# Fitting a minibinder to a bacterial DUF427 protein

A phenylalanine offers its aromatic ring from a strand of the target, a bacterial DUF427 domain-containing protein, at a site that also holds aliphatic and charged side chains. The binder is a 64-residue miniprotein. All structures and binding outcomes here are computed, not measured.

Target sequence: MDAFYEEDERIVGHAADPYHRIDIRQASRHLVVRYRDRIVADTEHPLVLYESGFAPRWYVPRADIDESALTPVKLQTFCPYKGLCSYYSIDDARQAAWSYPDAYPEVRRISSLVSFEPDIVSVHLDGIQLHLEPGQSVVPHGPDRNLDVAEVGREQAAGGEPAAPAGG

Starting binder: SPRRIRVANKVLTVLKEEKYPKYRIFYLRDSNGERVALVITREREIYLTNVESDEDIEELLSFV

In silico complex, binder last:
Amino acid sequence: MDAFYEEDERIVGHAADPYHRIDIRQASRHLVVRYRDRIVADTEHPLVLYESGFAPRWYVPRADIDESALTPVKLQTFCPYKGLCSYYSIDDARQAAWSYPDAYPEVRRISSLVSFEPDIVSVHLDGIQLHLEPGQSVVPHGPDRNLDVAEVGREQAAGGEPAAPAGG
Amino acid sequence: SPRRIRVANKVLTVLKEEKYPKYRIFYLRDSNGERVALVITREREIYLTNVESDEDIEELLSFV
């Protein structure tokens, strides 16, 4: 489908930042995610996503998630590097987890996986609780919030790029 | 001919567009006929929701 900028066509960033890096690694670690007293995820096969300007984000295969804990929510956000982000609530905690079900080819390894908001859940790696990036908001900037001041300046100067992508 | 926009892999038919000082909102229909709302802020943040009621629009706008 051919799209035109904002008037009749495409609402997308004009160009990806060529210096933006995403690297995904499989870890031989035991990762457990808890919400209060509930184990929501328990995996020995997590992926870790490293992204420019953001703390690492851990992704869990769906097979290792208690799917009854996740309720899809309607909100979606857009990342120019990863695609549309879908969100889930855990009990009444809205946007407690996210996924990129149709991730762009560069990051398609995470398409079937779910990451969790560290302000809502606790994450344990090999039995040790991780202290993930503080102050990270889950809504609406979820995993893609950009905390780099230089990114804010670049976004203003660029004009056509979508809102700064949130990390992870 | 209907106006269409694309976001990621979604192609959406524009039913209505409203422009406000802090954001633009598009009222859209997807390829299955479902209603979608899309907001783009002055900072170029993009939020979407399926729309089943006015409450979904209100929730979407709460992020602006």
């Amino acid at each position: 489908m051919d799209a035109f900028y904002e008037e009749d066509e495409r609402i997308v960033g004009h160009a990806a930042d060529p210096y933006h890096r995403i690297d995904i690694r499989q870890a031989s670690r035991h990762l457990v995610v808890r919400y209060r007293d509930r184990i929501v995820a328990d995996t020995e096969h997590p992926l870790v996503l490293y992204e420019s300007g953001f703390a690492p984000r851990w992704y869990v295969p769906r097979a290792d998630i208690d799917e009854s804990a996740l309720t899809p929510v309607k909100l979606q956000t857009f990342c120019p590097y990863k695609g549309l982000c879908s969100y889930y609530s855990i009990d009444d905690a809205r946007q407690a987890a996210w996924s990129y079900p149709d991730a762009y080819p560069e990051v398609r390894r995470i398409s079937s996986l779910v990451s969790f908001e560290p302000d809502i859940v606790s994450v344990h790696l090999d039995g040790i609780q991780l202290h993930l990036e503080p102050g990270q908001s889950v809504v609406p900037h979820g995993p893609d919030r950009n905390l780099d001041v230089a990114e804010v300046g670049r976004e203003q100067a660029a004009g056509g790029e979508p809102a700064a992508p949130a990390g992870g | 001919s209907p106006r269409r926009i694309r976001v990621a892999n979604k192609v959406l038919t524009v039913l209505k567009e409203e422009k406000y000082p802090k954001y633009r909102i598009f009222y859209l229909r997807d390829s299955n006929g479902e209603r979608v709302a899309l907001v783009i802020t002055r900072e170029r943040e993009i939020y979407l929701t399926n729309v089943e009621s006015d409450e979904d629009i209100e929730e979407l706008l709460s992020f602006v």

Each variant makes substitutions in the baseline, the best binder so far, and they carry forward only if it becomes the new baseline.

## The strands and their loops

Problem: How do E to V at position 43, L to M at 48, N to F at 50 and E to I at 52 look for binding?

Solution: Very poor; predicted binding deteriorates sharply, and no reliable pose emerges. In the baseline, strand residue L48 pairs backbones with target Q76, and loop residue E52 forms a salt bridge with target K74. Removing that charge may contribute.

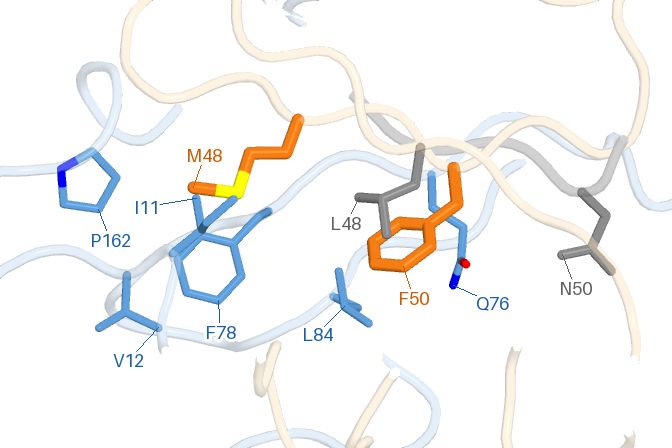
L to M at 48 and N to F at 50 on the baseline pose near target Q76 and L84, with old side chains gray, new ones orange and target residues blue. Dashes in these pictures mark polar contacts in a single prediction; a bond that most other predictions lack is treated as absent in the text.

Problem: Would K to Y at position 10, R to F at 44, E to W at 45 and Y to K at 47 be a gain or a loss?

Solution: A large predicted loss, with the binder's placement uncertain. On the baseline's strands, K10 lies against target L84 and Y47 against target L75 and T77, where lysine may substitute poorly for a ring.

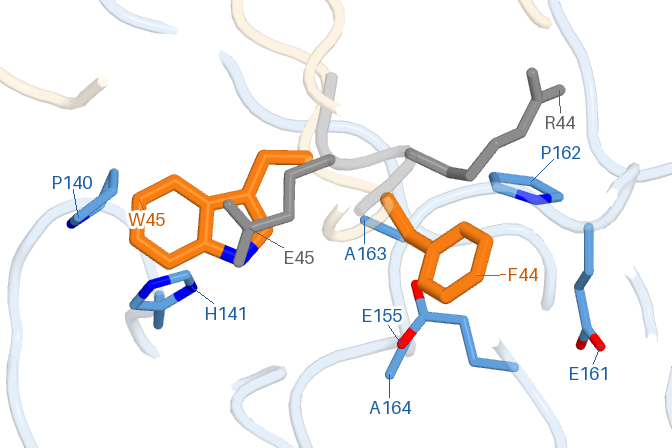
R to F at 44 and E to W at 45 on the baseline pose, near target E161 and A163.

Problem: Do A to I at position 8 and I to Y at 40 give the target a stronger partner?

Solution: No, a far weaker one is predicted, without a dependable pose. Loop residue A8 nestles against target F78 and L84, while strand residue I40 grazes target I11. Either enlargement could crowd the interface.

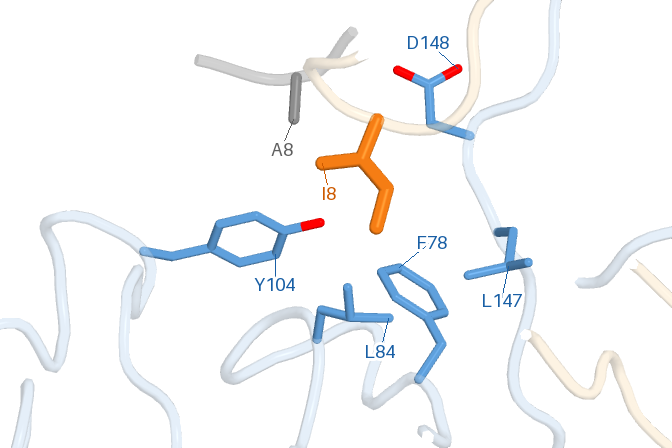
A to I at 8, beside target F78, L84 and Y104.

Problem: How do V to Y at position 11, E to I at 43, E to D at 52 and E to Q at 59 look?

Solution: Very poor; modelled binding falls steeply and the pose is unresolved. Binder V11 and E43 have no lasting contacts to lose, but E52 and E59 bridge to target K74 and R94. Shortening one acid and neutralizing the other may weaken those attractions.

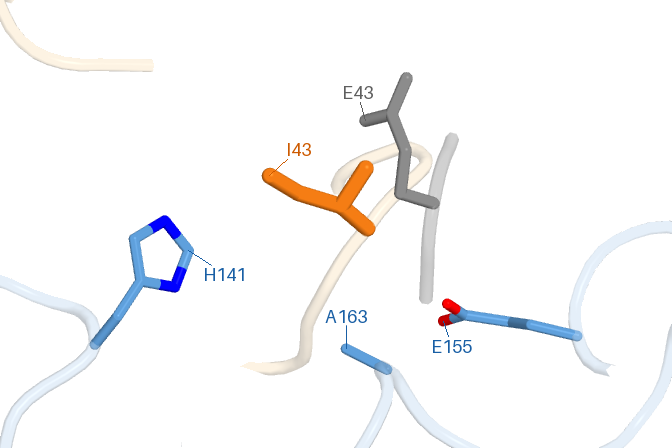
E to I at 43 on the baseline pose, near target H141, E155 and A163.

## The helix and the pairing strands

Problem: Would L to T at position 48 and F to W at 63 be a gain or a loss?

Solution: A predicted loss. T48 keeps the contacts with target Q76, and helix residue W63 reaches target Q95 as well as L75. However, the binder shifts, and its R4 and I5 lose their hold on target E9 and I11, which may outweigh the addition.

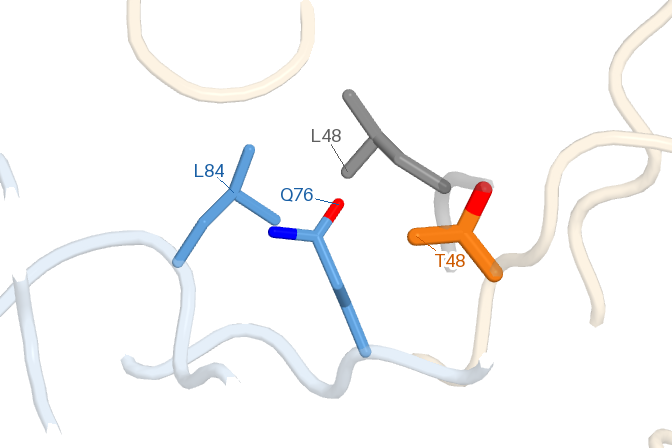
L to T at 48, beside target Q76 and L84.

Problem: Do R to D at position 44 and D to Q at 56 make a stronger partner?

Solution: No, a much weaker one in the prediction, with no trustworthy placement. Binder R44 only brushes the target, whereas helix residue D56 forms a salt bridge with target K74 that neutral glutamine cannot reproduce.

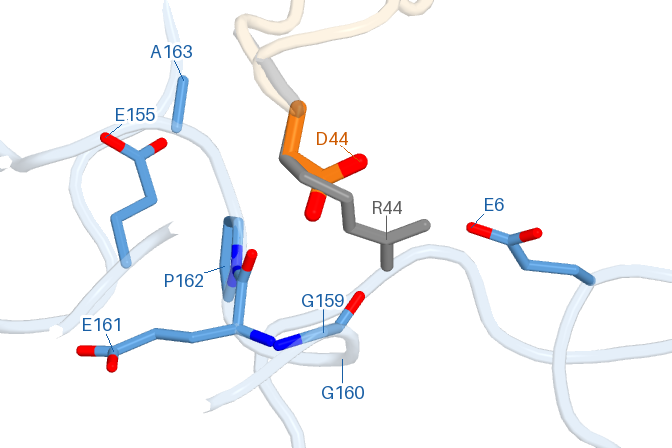
R to D at 44 on the baseline pose, near target G159, G160 and E161.

Problem: How do K to I at position 10, I to S at 46, T to Y at 49 and D to G at 56 look?

Solution: Very poor; computed binding drops greatly, leaving no clear pose. Serine probably cannot replace binder I46's hydrophobic packing against target I11 and F78. Glycine removes a bridge to target K74 and may loosen the helix.

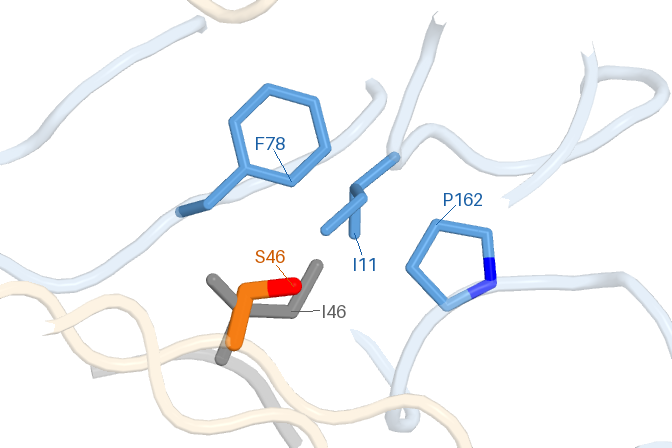
I to S at 46 on the baseline pose, beside target I11 and F78.

Problem: Would P to E at position 2 and F to Y at 63 be a gain or a loss?

Solution: A predicted gain, and this becomes the baseline. In a shifted pose, Y63 still rests on target L75 and also touches and hydrogen-bonds to Q95. Loop residue E2 merely skims target E6, so tyrosine's hydroxyl is a plausible cause, though neither substitution is tested alone.

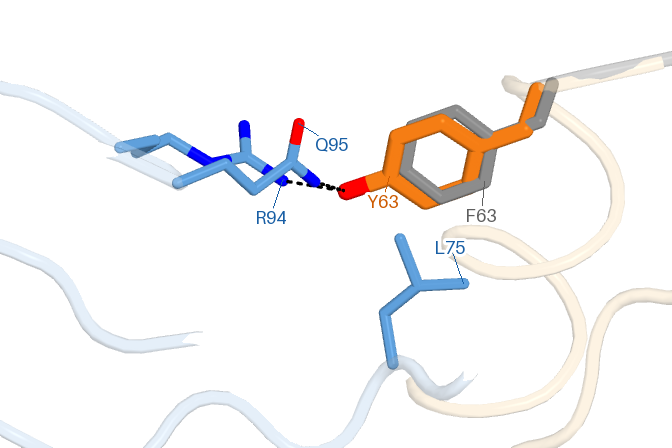
F to Y at 63 near target L75, R94 and Q95, with the old binder laid onto the new pose.

Problem: Do R to Q at position 3, R to G at 44, E to Q at 45 and I to V at 46 make a stronger partner?

Solution: Yes, a stronger one is predicted, and all four enter the baseline. Position 3 gives up a salt bridge to target E9, but binder R6 gains one as the pose shifts, and R4 pairs backbones with target R10. Q45 gains a hydrogen bond to target S137, G44 grazes target L147, and V46 trades target I11 for V12 while keeping F78. The benefit may come from this overall reseating.

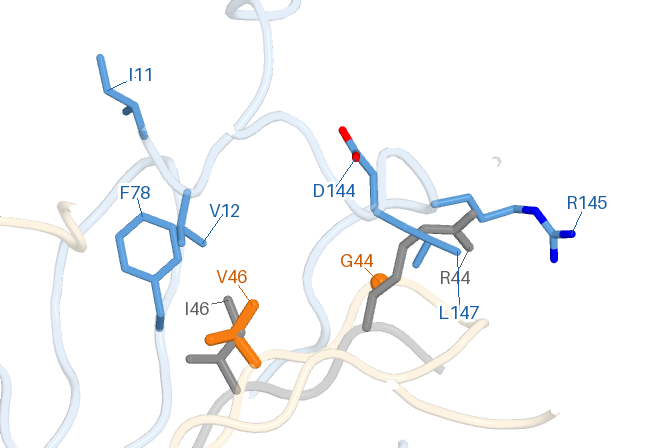
I to V at 46 and R to G at 44, near target V12, F78 and L147.

## The first strand and the loop beside target F78

Problem: How do R to M at position 4, E to F at 17, E to D at 43 and E to Q at 52 look?

Solution: Poor; predicted binding deteriorates. Strand position 17 loses its salt bridge to target R10, and Q52 offers target K74 only a hydrogen bond. M4 keeps the backbone bond to target R10 but not D8. The lost charge pairs probably matter.

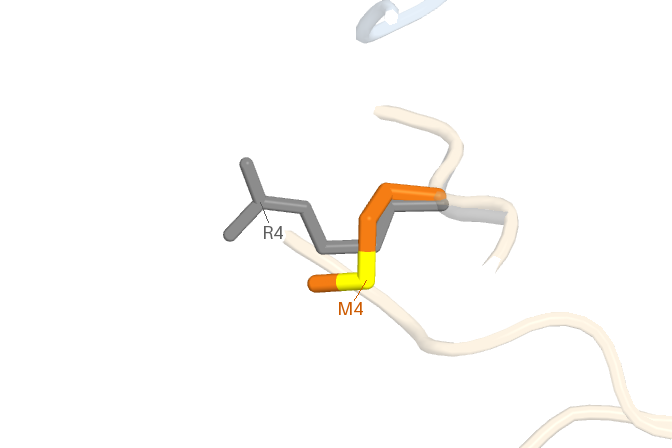
R to M at 4, with the old binder laid onto the new pose.

Problem: Would R to F at position 6, V to G at 11, G to S at 44 and Y to V at 63 be a gain or a loss?

Solution: A heavy predicted loss, with no convincing pose. Phenylalanine cannot copy R6's salt bridge to target E9, nor valine Y63's hydrogen bond to target Q95. Glycine may also destabilize the binder's second strand.

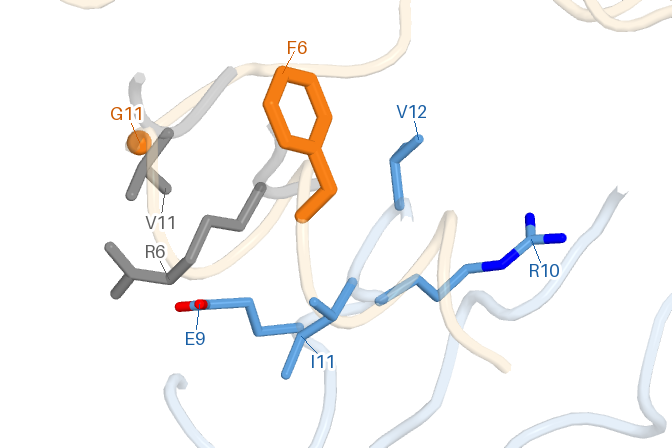
R to F at 6 and V to G at 11 on the baseline pose, beside target E9 through V12.

Problem: Do E to D at position 2, A to V at 8, N to D at 9 and L to Y at 48 make a stronger partner?

Solution: No, a far weaker one is expected. Binder A8 fits among target F78, G83, L84 and Y104. As the pose shifts, V8 loses target G83, Y48 loses target L84, and E17's bridge to target R10 breaks. The pocket may be too tight for valine.

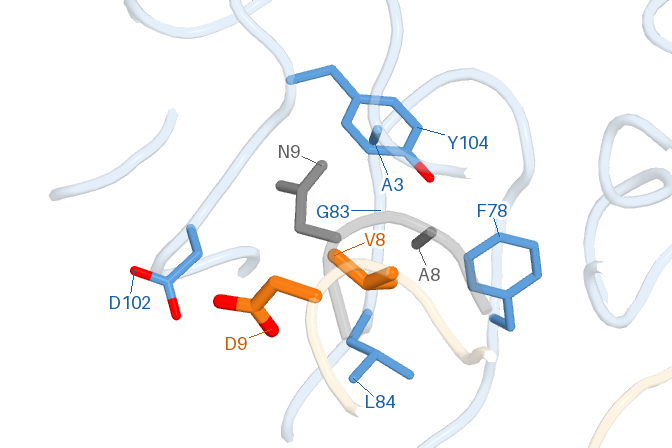
A to V at 8 and N to D at 9, near target F78, G83, D102 and Y104.

Problem: How do R to I at position 6, A to L at 8, L to A at 48 and L to F at 60 look?

Solution: Very poor; modelled binding declines severely and placement is uncertain. Likely contributors are the missing charge opposite target E9, extra bulk beside target F78, and less side chain against target Q76 and L84.

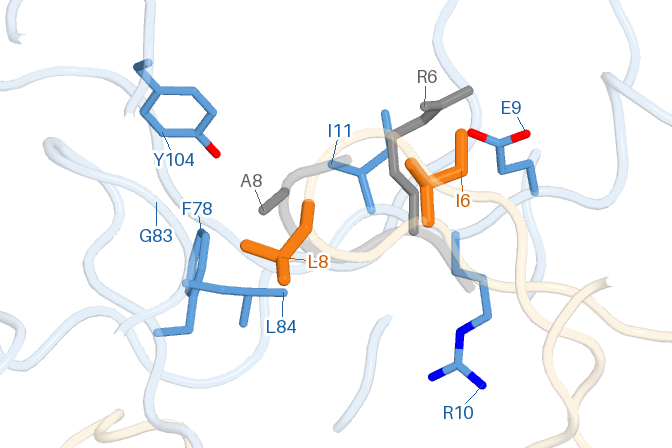
R to I at 6 and A to L at 8 on the baseline pose, near target E9, F78 and L84.

Problem: Would E to Y at position 2, Q to R at 3, A to E at 8 and I to V at 40 be a gain or a loss?

Solution: A large computed loss. The binder docks differently, with R3 bridging to target E151 and E8 leaving target F78 to contact Y104, L147 and D148. A charged side chain probably suits alanine's snug, largely nonpolar site badly.

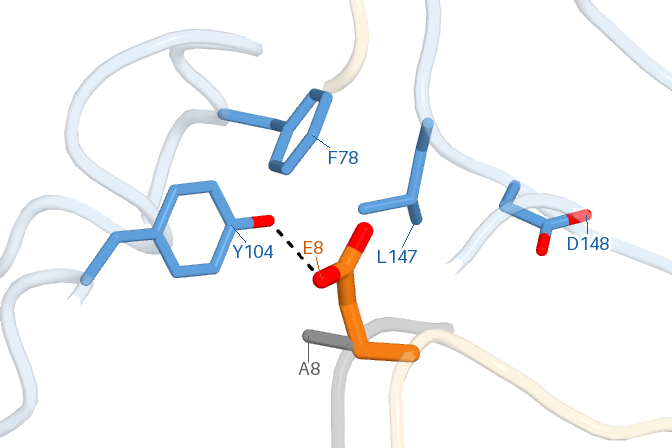
A to E at 8 near target F78, Y104, L147 and D148, with the old binder laid onto the new pose.

## The charged rim and hydrophobic centre

Problem: Do S to G at position 1, E to Y at 2, R to D at 42 and D to E at 56 make a stronger partner?

Solution: No, a roughly equivalent one is predicted, so the baseline stays. The three loop positions have little or no target contact. E56 loses the packing against target K74 but preserves the salt bridge, suggesting that charge matters more than length here.

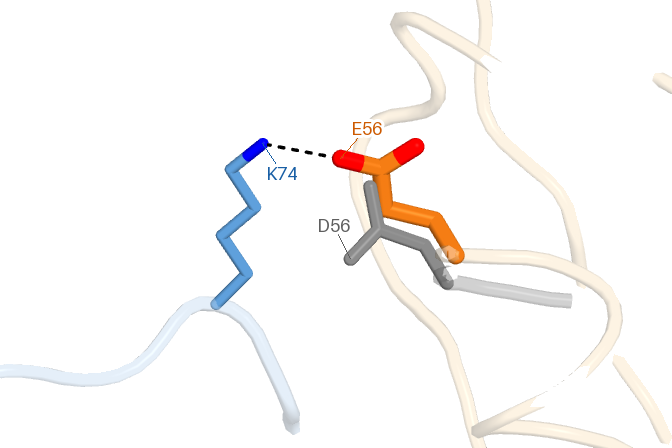
D to E at 56, beside target K74.

Problem: How do R to F at position 24, V to Y at 46, N to Y at 50 and E to W at 59 look?

Solution: Very poor; predicted binding worsens greatly. Strand position 24 and helix position 59 lose their salt bridges to target D148 and R94. Y46 still touches target F78 but loses the backbone bond to it and the packing on V12, perhaps because its bulk displaces the strand.

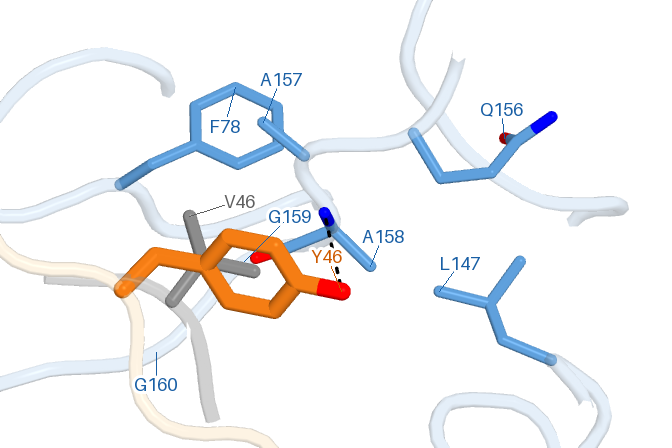
V to Y at 46, near target F78 and L147.

Problem: Would A to V at position 8, N to L at 9, R to Q at 24 and I to M at 40 be a gain or a loss?

Solution: A major predicted loss. V8 and L9 bond to the backbone of target V12, and position 8 leaves target G83, L84 and Y104. M40 keeps contact with target L147, but the bridges to target E9 and D148 disappear. Again, a larger residue at 8 may unseat the loop.

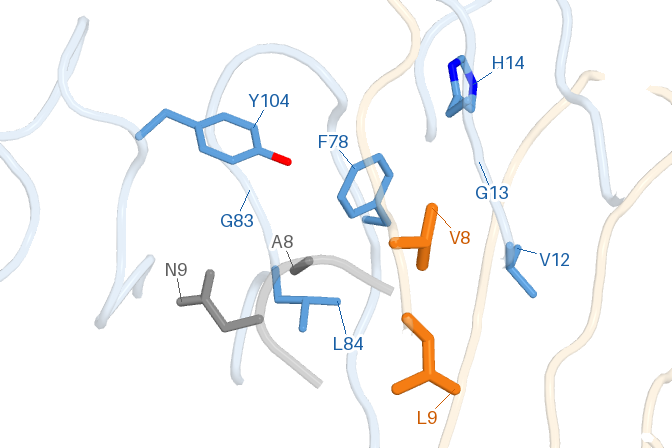
A to V at 8 and N to L at 9, near target V12, G13 and F78.

Problem: Do V to I at position 7 and T to Y at 49 make a stronger partner?

Solution: No, predicted binding is about equal, and the baseline stays. On the strands, I7 adds contact with target L84 and Y49 settles against target K74 and L75. Meanwhile V46 loses its backbone bond to target F78 and L48 leaves target L84, so the changes may cancel.

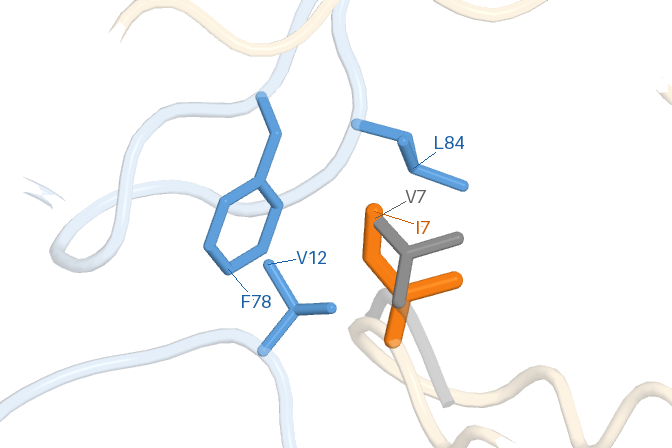
V to I at 7, beside target V12, F78 and L84.

## The whole interface

The best design, predicted to bind far better than the start, carries E2, Q3, G44, Q45, V46 and Y63.

Final binder: SEQRIRVANKVLTVLKEEKYPKYRIFYLRDSNGERVALVITREGQVYLTNVESDEDIEELLSYV

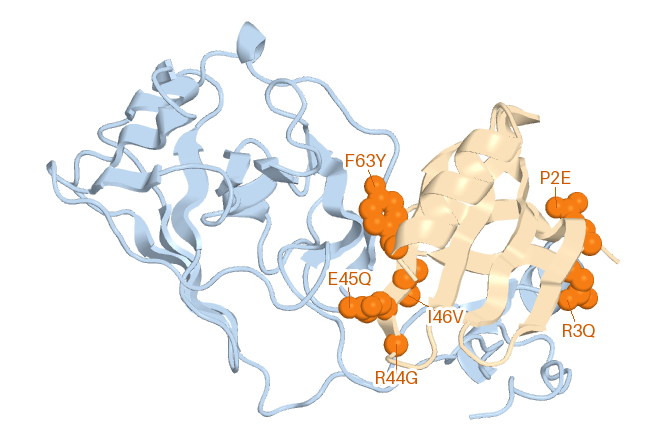
The final complex, with the target pale blue, the binder pale orange and side chains that differ from the start as orange spheres.

The predictions favor backbone pairing along two binder strands: positions 4 and 6 with target D8, R10 and V12, and positions 46 and 48 with target F78 and Q76. Around target F78 and L84 they favor aliphatic side chains: alanine at 8, valine or isoleucine at 7 and 46, and leucine at 48. Tyrosine suits 47, against target T77 and V138, and 63, where it covers target L75 and hydrogen-bonds to Q95.

At the rim, they favor Q45 beside target S137 and complementary charges: arginines at 6 and 24 for target E9 and D148, and acids at 17 for target R10, at 52 and 56 for target K74, and at 59 for target R94.

Because substitutions always come in groups, these preferences are inferences. The predictions argue most consistently against enlarging position 8, replacing L48, putting serine or tyrosine at 46, and neutralizing those paired charges.